The target is a bacterial DUF4259 domain-containing protein.

Target sequence: MGAWGTGNFENDEACDWLYEFGEQPTRGFLEKTLDAVYEDEYLESNIAVEVLAAIETIALIMGNSKENPPGLEDIDIDFETIKNSFDKALFDKAIKSINRILDKNDNELYELWEGDEDWENVVLDLRKRINELMNQN

Starting nanobody, numbered sequentially along the chain: DVQLVESGGGVVQPGGSLRLSCVASGYSISRSSSGWYRQAPGKEREKVAHISLSGKTYYADSAKGRFTISRDESKNTVYLQMNSLRPEDTAAYYCRAAYLGNLPIYWGQGTLVTVSS

Backbone model:
């Protein structure tokens, strides 16, 4: 089973990432996922998918998700504890990671979607939702 | 069925050259991006080279200037030309492919390269 839509959790890679996150549900795990976006000049598609999953998870923890990932309700996460660790620095990192994923240069995922507007709009909407979270004060 | 089959590995002296081949079946390499990775015993798998869907190439620092990734769409084959080989290049070399949108990463079985006197 590969992908069945353009949503951030509508693929096997994102769902596998969520399972791994569920085993160690920490801010550090989220940040490590996001940091991978800058490890190489060439952004590999599996890394980009995991980053999008991580950012959607941040939105979900903050009560601002548009996705309902399979198996999320089975994960025993203290959302209040992890939510309290989130700050503007994390949201800014998420925005920068999204902007990297939207940059067509040296970007495997972008190239493989071949300009699909539905996919791009999903990623743009995620950016909008993170910006809303960052500006809530 | 998607399958990637590597060949061209072997034993070579330092300073020598080898050309690895990765023959793809079950899909067209013109609709994927491809790469070469390697794993030495006791070490993590590491990136060596990539060629994007559009044909742009990328290299790890350890490979720059010595290795060249290329492809031949008519043979559905991706190559890694390795020149000026060093003992630290000794590893199993794996072909990687990524295909449109669905995001399964495909791996070959590996071909062994040994650089020794």
């Amino acid at each position: 089973m590969g992908a069945w839509g353009t949503g951030n959790f509508e693929n096997d890679e994102a769902c596998d990432w969520l399972y791994e996150f569920g085993e160690q549900p920490t801010r550090g795990f989220l940040e490590k996922t996001l940091d991978a976006v800058y490890e190489d000049e060439y952004l590999e598609s599996n890394i980009a998918v995991e980053v999008l999953a991580a950012i959607e998870t941040i939105a979900l923890i903050m009560g601002n998700s548009k996705e309902n990932p399979p198996g999320l309700e089975d994960i025993d996460i203290d959302f209040e504890t992890i939510k309290n660790s989130f700050d503007k620095a994390l949201f800014d990192k998420a925005i920068k990671s999204i902007n990297r994923i939207l940059d067509k240069n040296d970007n495997e995922l972008y190239e493989l979607w071949e300009g699909d507007e539905d996919w791009e709009n999903v990623v743009l909407d995620l950016r909008k939702r993170i910006n809303e979270l960052m500006n809530q004060n | 069925d998607v399958q990637l089959v590597e060949s061209g590995g072997g034993v070579v002296q330092p300073g020598g050259s080898l050309r690895l081949s990765c023959v793809a079946s079950g899909y067209s390499i013109s609709r994927s991006s491809s790469g070469w990775y390697r794993q030495a015993p006791g070490k993590e798998r590491e990136k060596v080279a990539h060629i994007s869907l559009s044909g742009k190439t990328y290299y790890a620092d350890s490979a720059k200037g010595r290795f060249t990734i290329s492809r031949d769409e008519s043979k559905n084959t991706v190559y890694l030309q390795m020149n000026s080989l060093r003992p630290e290049d000794t590893a199993a070399y794996y072909c990687r492919a990524a295909y449109l949108g669905n995001l399964p990463i495909y791996w070959g079985q590996g071909t062994l390269v040994t650089v020794s006197s």

All structures and binding effects described here came from computational prediction, not from measurement.

## Trial 1: Tyr58Ile

The binder's Tyr58, in CDR2, lay against target Glu41, Tyr42 and Asp106 and hydrogen-bonded to Asp106. The Tyr58Ile variant was predicted to be a weaker binder than the starting design, which remained the running best. It could not be placed reliably on the target, so its contacts were unknown. Isoleucine may have been a poor substitute for a broad, flat ring.

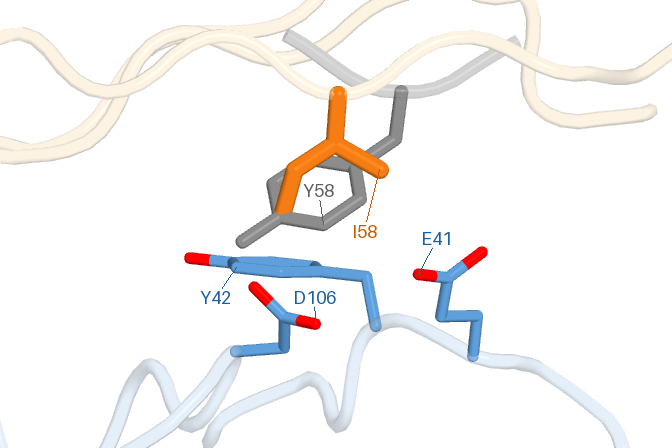
Tyr58Ile near target Glu41, Tyr42 and Asp106, with the old side chain gray, the new one orange and target residues blue. These views use one predicted model apiece and draw its polar contacts as dashes; the discussion ignores those that don't recur across predictions.

## Trial 2: Ser32Glu/Arg96Lys

Ser32 in CDR1 had no consistent target contact, while Arg96 in CDR3 touched target Glu44, hydrogen-bonded to Asn46 and formed a salt bridge with Glu108. When Ser32Glu/Arg96Lys was introduced, predicted binding weakened sharply, and the pair was dropped. Again no dependable bound structure emerged. Lysine offers fewer hydrogen-bond donors than arginine, and glutamate adds negative charge facing an acidic target, so either could have been responsible.

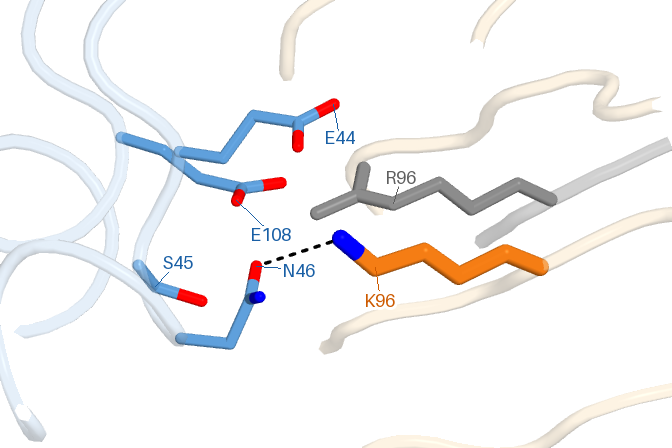
Arg96Lys with target Glu44, Ser45, Asn46 and Glu108.

## Trial 3: Tyr99Phe/Leu100Arg

In CDR3, Tyr99 only grazed target Leu112, and Leu100 rested on Leu112 and Glu114. Against the running best, the predicted advantage went to Tyr99Phe/Leu100Arg, and both mutations were kept. The new residues merely brushed Leu112, while packing was lost between Arg96 and target Glu44 and between Leu103 and target Leu109. These contacts did not explain the gain, though added positive charge may have suited the acidic surface.

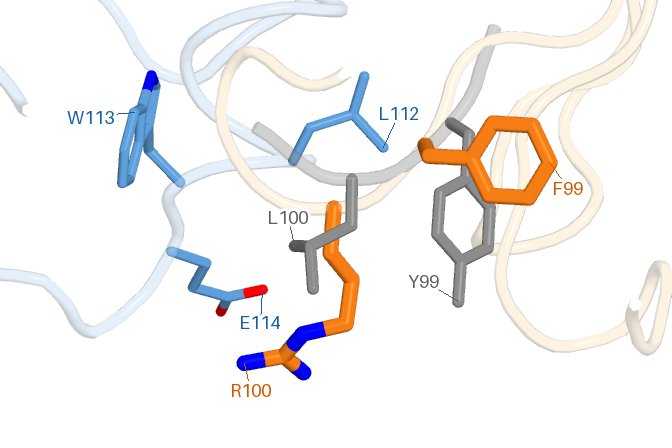
Tyr99Phe/Leu100Arg with target Leu112, Trp113 and Glu114.

## Trial 4: Pro104Ala

Pro104 in CDR3 made no lasting contact with the target. Once Pro104Ala was in the sequence, predicted affinity was higher, and this became the running best. Ala104 hardly reached target Gly2, but the binder's Tyr37 now packed against target Glu44, and its Leu53 and Arg100 against Leu112. Removing proline's backbone restriction probably let the binder settle more closely.

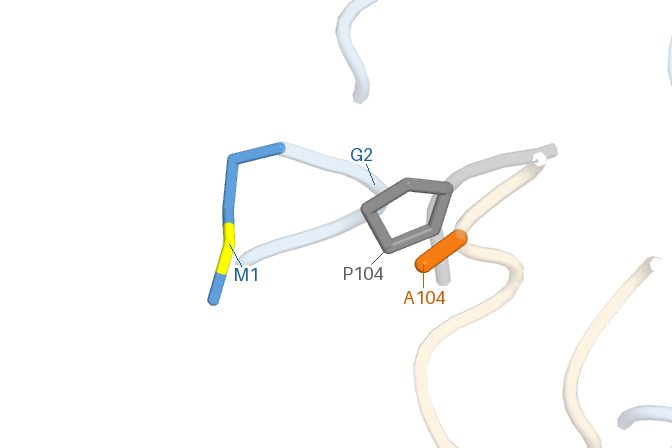
Pro104Ala with target Met1 and Gly2.

## Trial 5: Arg100Leu

The binder's Arg100 by now leaned on target Leu112 and formed a salt bridge with Glu114. The Arg100Leu variant's predicted engagement with the target faded, so arginine stayed. Leucine touched both residues but could not form the salt bridge, and binder Leu53 lost its contact with Leu112. Leaving Glu114 without a positive partner was a plausible cause.

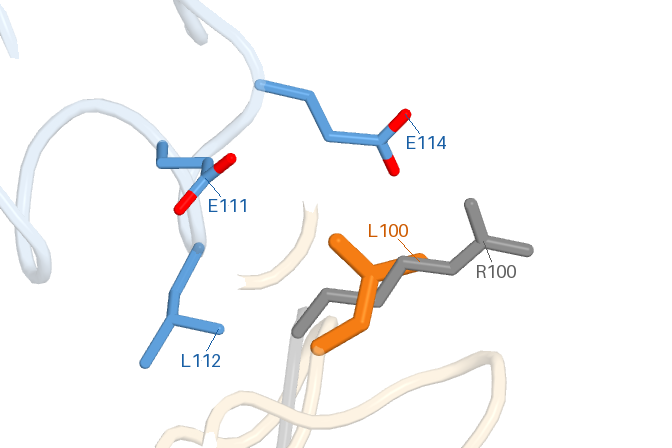
Arg100Leu with target Glu111, Leu112 and Glu114.

## Trial 6: Phe99Met

Phe99 in CDR3 had only a glancing contact with target Leu112. Due to Phe99Met, the modelled interaction was reinforced, and the mutation was carried forward. Methionine was just as peripheral, and Arg100 stopped packing against Leu112, so the contacts offered no explanation.

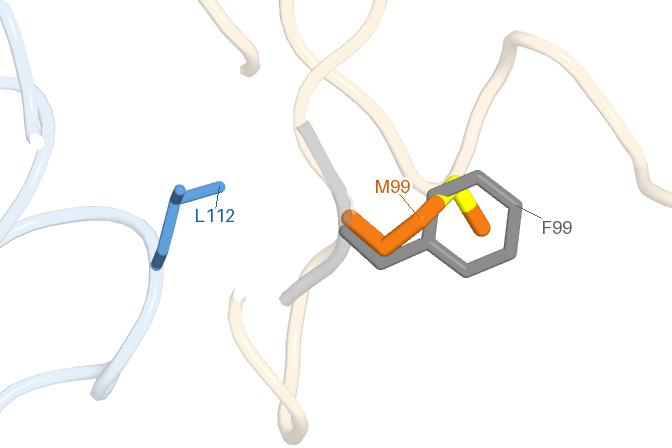
Phe99Met with target Leu112.

## Trial 7: Asn102Pro

Asn102 in CDR3 shared a backbone-to-backbone hydrogen bond with target Ala3. The Asn102Pro variant was predicted to be a much weaker binder than the running best and was discarded. Pro102 had no stable contact. Binder Leu103 took over the hydrogen bond but lost its packing against target Ala3 and Leu109, and Arg96 gained a hydrogen bond to target Ser45. Proline's constrained backbone probably shifted how the loop lay along the target's N-terminus.

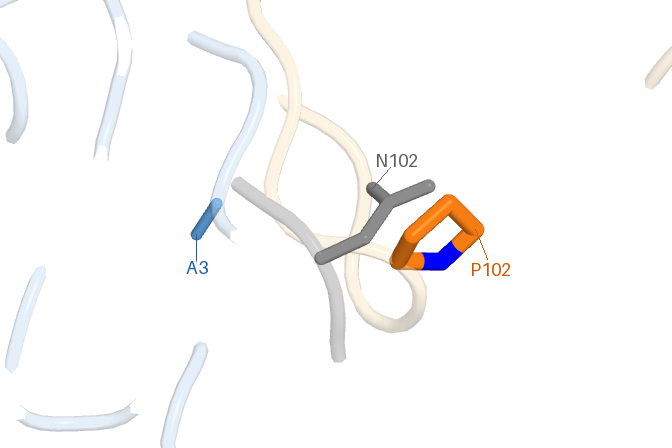
Asn102Pro with target Ala3.

## Trial 8: Ser33Leu

Ser33 in CDR1 sat against target Glu108 and hydrogen-bonded to it. With Ser33Leu introduced, computed binding weakened greatly, and serine was retained. Leucine touched Glu108, Glu111 and Leu112, but two CDR2 links disappeared: Ser54's backbone hydrogen bond to target Glu111 and Lys56's salt bridge with target Asp106. Arg100's contacts also rearranged. The bulkier side chain likely wedged CDR2 away from the target.

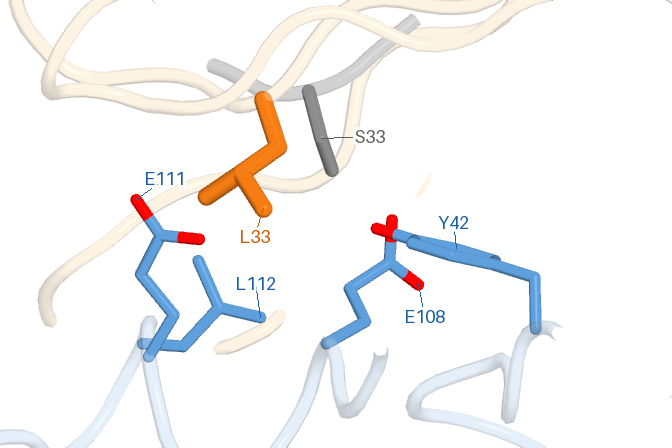
Ser33Leu with target Tyr42, Glu108, Glu111 and Leu112.

## Trial 9: Gly101Arg

Gly101 in CDR3 was hydrogen-bonded to target Leu112, backbone to backbone. Gly101Arg against the running best was a predicted tie, and glycine stayed. Arginine preserved that bond, added one to the backbone of target Trp113, packed against Trp113 and Asp116, and formed a salt bridge with Asp116. The cost of desolvating and immobilizing a long, charged side chain may have cancelled those gains.

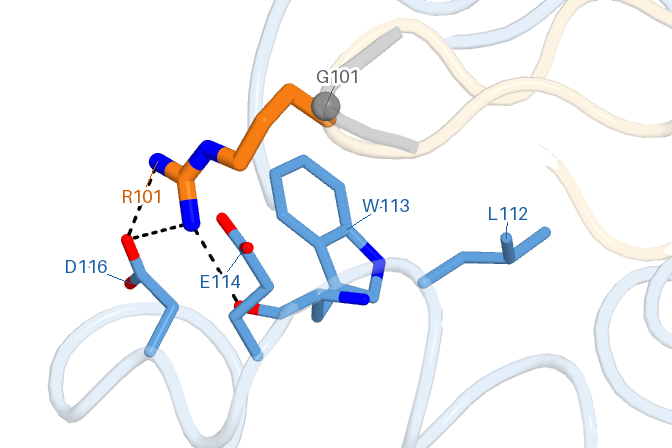
Gly101Arg with target Leu112, Trp113, Glu114 and Asp116.

## Trial 10: Tyr58Thr

The binder's Tyr58 still spanned target Glu41, Tyr42 and Asp106, with its hydrogen bond to Asp106. Once Tyr58Thr was in place, expected affinity was lower, so it was not adopted. Threonine reached only Tyr42, although binder Lys64 gained a salt bridge with Glu41. Together with the isoleucine result, this suggested that a smaller, branched side chain could not replace the ring.

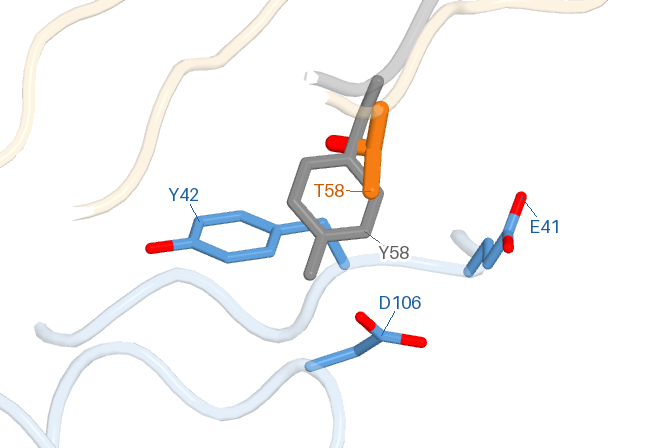
Tyr58Thr with target Glu41, Tyr42 and Asp106.

## Trial 11: Asn102Ile/Ala104Pro

In CDR3, Asn102 held its backbone bond to target Ala3, and Ala104 skimmed target Met1 and Gly2. The Asn102Ile/Ala104Pro variant's modelled engagement faded markedly, leaving the running best unchanged. Pro104 packed against Gly2, but Ile102 lost the Ala3 bond. Binder Arg100 swapped target Glu114 for Asp116, and Tyr37 lost its packing against target Glu44. Both mutations restrict the backbone and may have reshaped the loop, but their effects could not be separated.

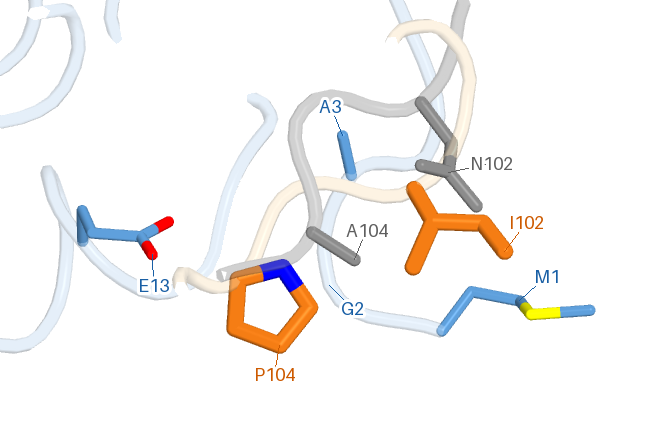
Asn102Ile/Ala104Pro with target Met1, Gly2, Ala3 and Glu13.

## Trial 12: Ser33Ala/Tyr58Phe

The binder's Ser33 and Tyr58 hydrogen-bonded to target Glu108 and Asp106, respectively. Ser33Ala/Tyr58Phe left the predicted interaction essentially undisturbed and was not carried forward. Both hydrogen bonds vanished, yet Ala33 still touched Glu108 and Phe58 still covered Glu41, Tyr42 and Asp106. Shape apparently mattered more than the hydroxyl groups.

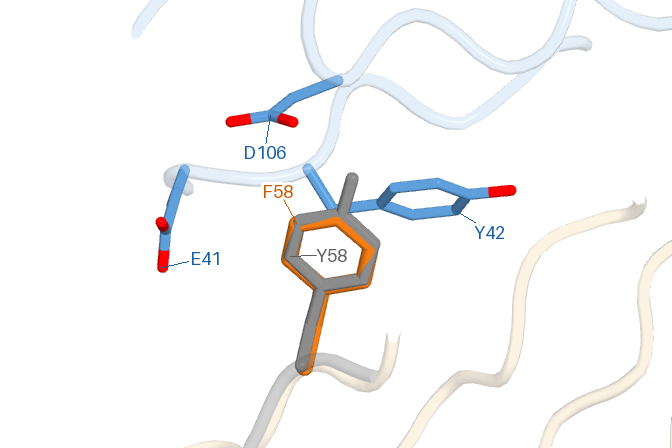
Tyr58Phe with target Glu41, Tyr42 and Asp106.

## Trial 13: Ser54Ala/Ala98Pro

Ser54 in CDR2 hydrogen-bonded to target Glu111 through both backbone and side chain, while Ala98 in CDR3 lightly touched target Ser45, Glu108 and Leu112. The Ser54Ala/Ala98Pro variant was computed to be a far weaker binder and was set aside. Ala54 lost both bonds. Pro98 pressed against Glu108 and Leu112, but Gly101's backbone bond to Leu112 and Tyr37's packing against target Glu44 were gone. A loosened CDR2, a distorted CDR3 or both could have accounted for the drop.

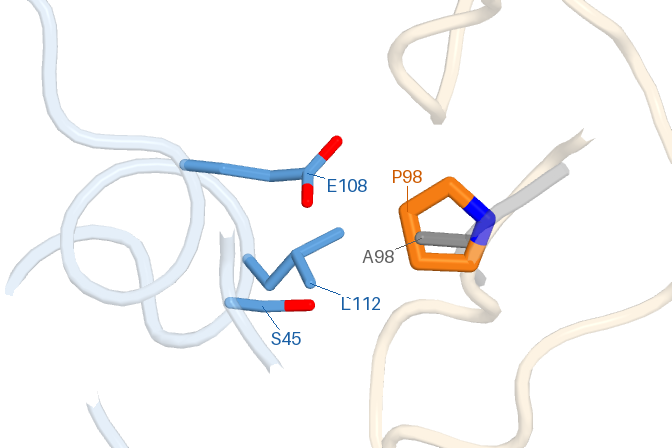
Ala98Pro with target Ser45, Glu108 and Leu112.

## Trial 14: Ser33Gly/His50Phe

Binder Ser33 was bonded to target Glu108, and His50 in CDR2 touched and hydrogen-bonded to target Tyr42. When Ser33Gly/His50Phe was introduced, predicted binding weakened, and neither mutation was kept. Gly33 only brushed Glu108 and Leu112, while Phe50 contacted Tyr42 and Glu44 without a hydrogen bond. Glycine may have left a gap, or phenylalanine may have been too bulky beside Glu44.

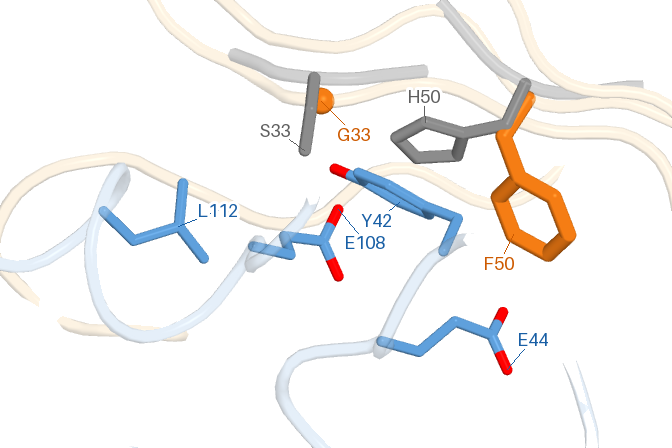
Ser33Gly/His50Phe with target Tyr42, Glu44, Glu108 and Leu112.

## Trial 15: His50Val/Arg100Ala

Binder His50 had its hydrogen bond and packing with target Tyr42, and Arg100 its salt bridge with target Glu114. Compared with the running best, His50Val/Arg100Ala had the predicted advantage and replaced it. Val50 kept the packing against Tyr42, Ala100 touched Leu112 and Glu114, and the binder's Arg31 in CDR1 now formed the Glu114 salt bridge. Alanine may have made room for Arg31 where leucine had not, though neither mutation could be credited alone.

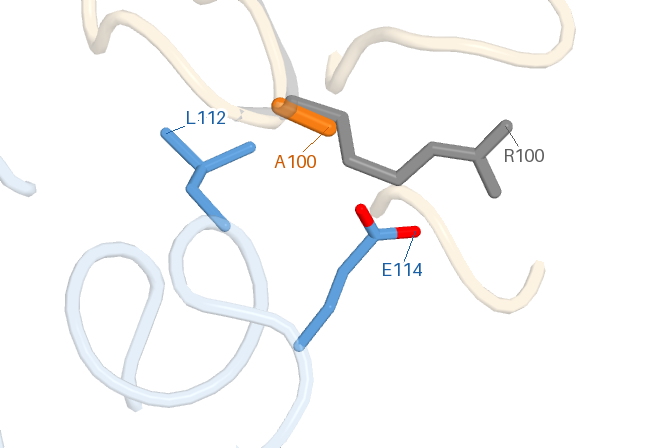
Arg100Ala with target Leu112 and Glu114.

## Trial 16: Arg96His

Arg96 in CDR3 linked target Asn46 and Glu108 through a hydrogen bond and a salt bridge. Once Arg96His was in the sequence, predicted affinity was lower, so arginine remained. Histidine made no persistent contact, and packing was lost between binder Tyr37 and target Glu44 and between binder Ile105 and target Asn46. Shorter and mostly neutral, histidine probably could not reproduce arginine's two-way link.

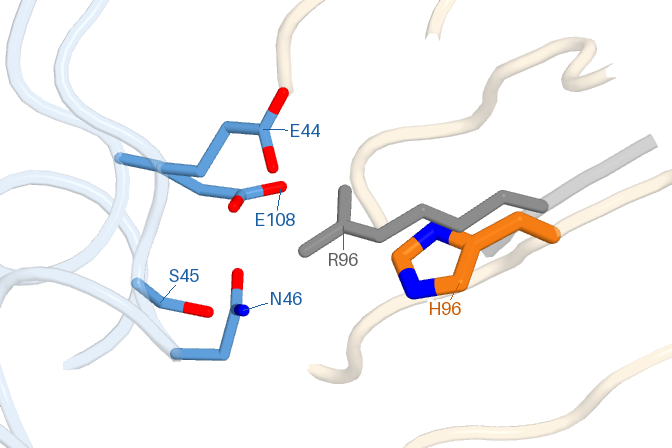
Arg96His with target Glu44, Ser45, Asn46 and Glu108.

## Trial 17: Tyr58Trp

Binder Tyr58 continued to contact target Glu41, Tyr42 and Asp106. The Tyr58Trp variant's predicted engagement remained about steady, and tyrosine was kept. Tryptophan packed only against Tyr42, while binder Ser52 gained a hydrogen bond to target Glu111. Threonine had also touched only Tyr42, so the aromatic surface itself may have made the difference.

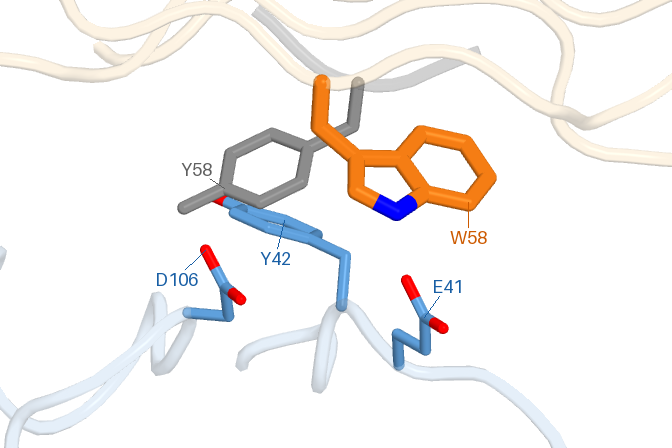
Tyr58Trp with target Glu41, Tyr42 and Asp106.

## The best design and what the predictions favor

The best design came from trial 15 and carried His50Val/Tyr99Met/Leu100Ala/Pro104Ala. It was predicted to bind far better than the start, with a confidently modelled interface.

Final sequence: DVQLVESGGGVVQPGGSLRLSCVASGYSISRSSSGWYRQAPGKEREKVAVISLSGKTYYADSAKGRFTISRDESKNTVYLQMNSLRPEDTAAYYCRAAMAGNLAIYWGQGTLVTVSS

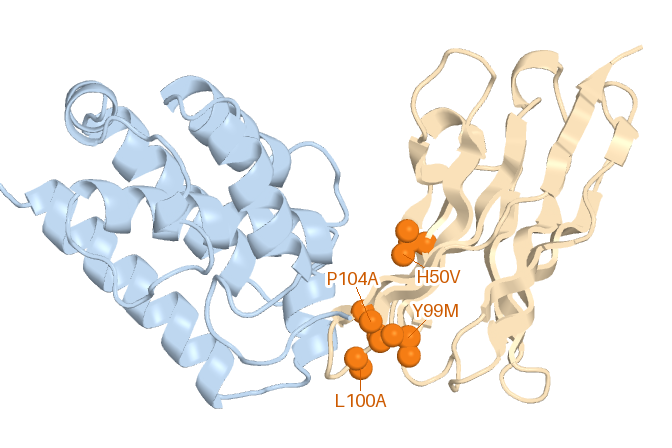
The final complex, with the target pale blue, the binder pale orange and side chains that differ from the start as orange spheres.

The predictions favored well-placed positive partners for this acidic target: binder Arg96 for Glu108, Lys56 for Asp106, Lys47 for Asp40, and Arg31 or Arg100 for Glu114. Only the arginines at 96 and 100 were probed directly, and an extra one at 101 brought no gain. Target Tyr42 was best served by an aromatic residue at binder position 58, with valine accommodated at 50. Position 33 suited a small residue, serine or alanine, while the CDR2 backbone and Ser54 held target Glu111.

In CDR3, the predictions favored Met99, Ala104 and a loop that kept the backbone bonds from 101 to target Leu112 and from 102 to target Ala3, with Leu103 against target Ala3, Leu109, Leu112 and Trp113. They argued against bulk at 33, small branched residues at 58, replacing Arg96, and proline at 102 or 104, and possibly at 98.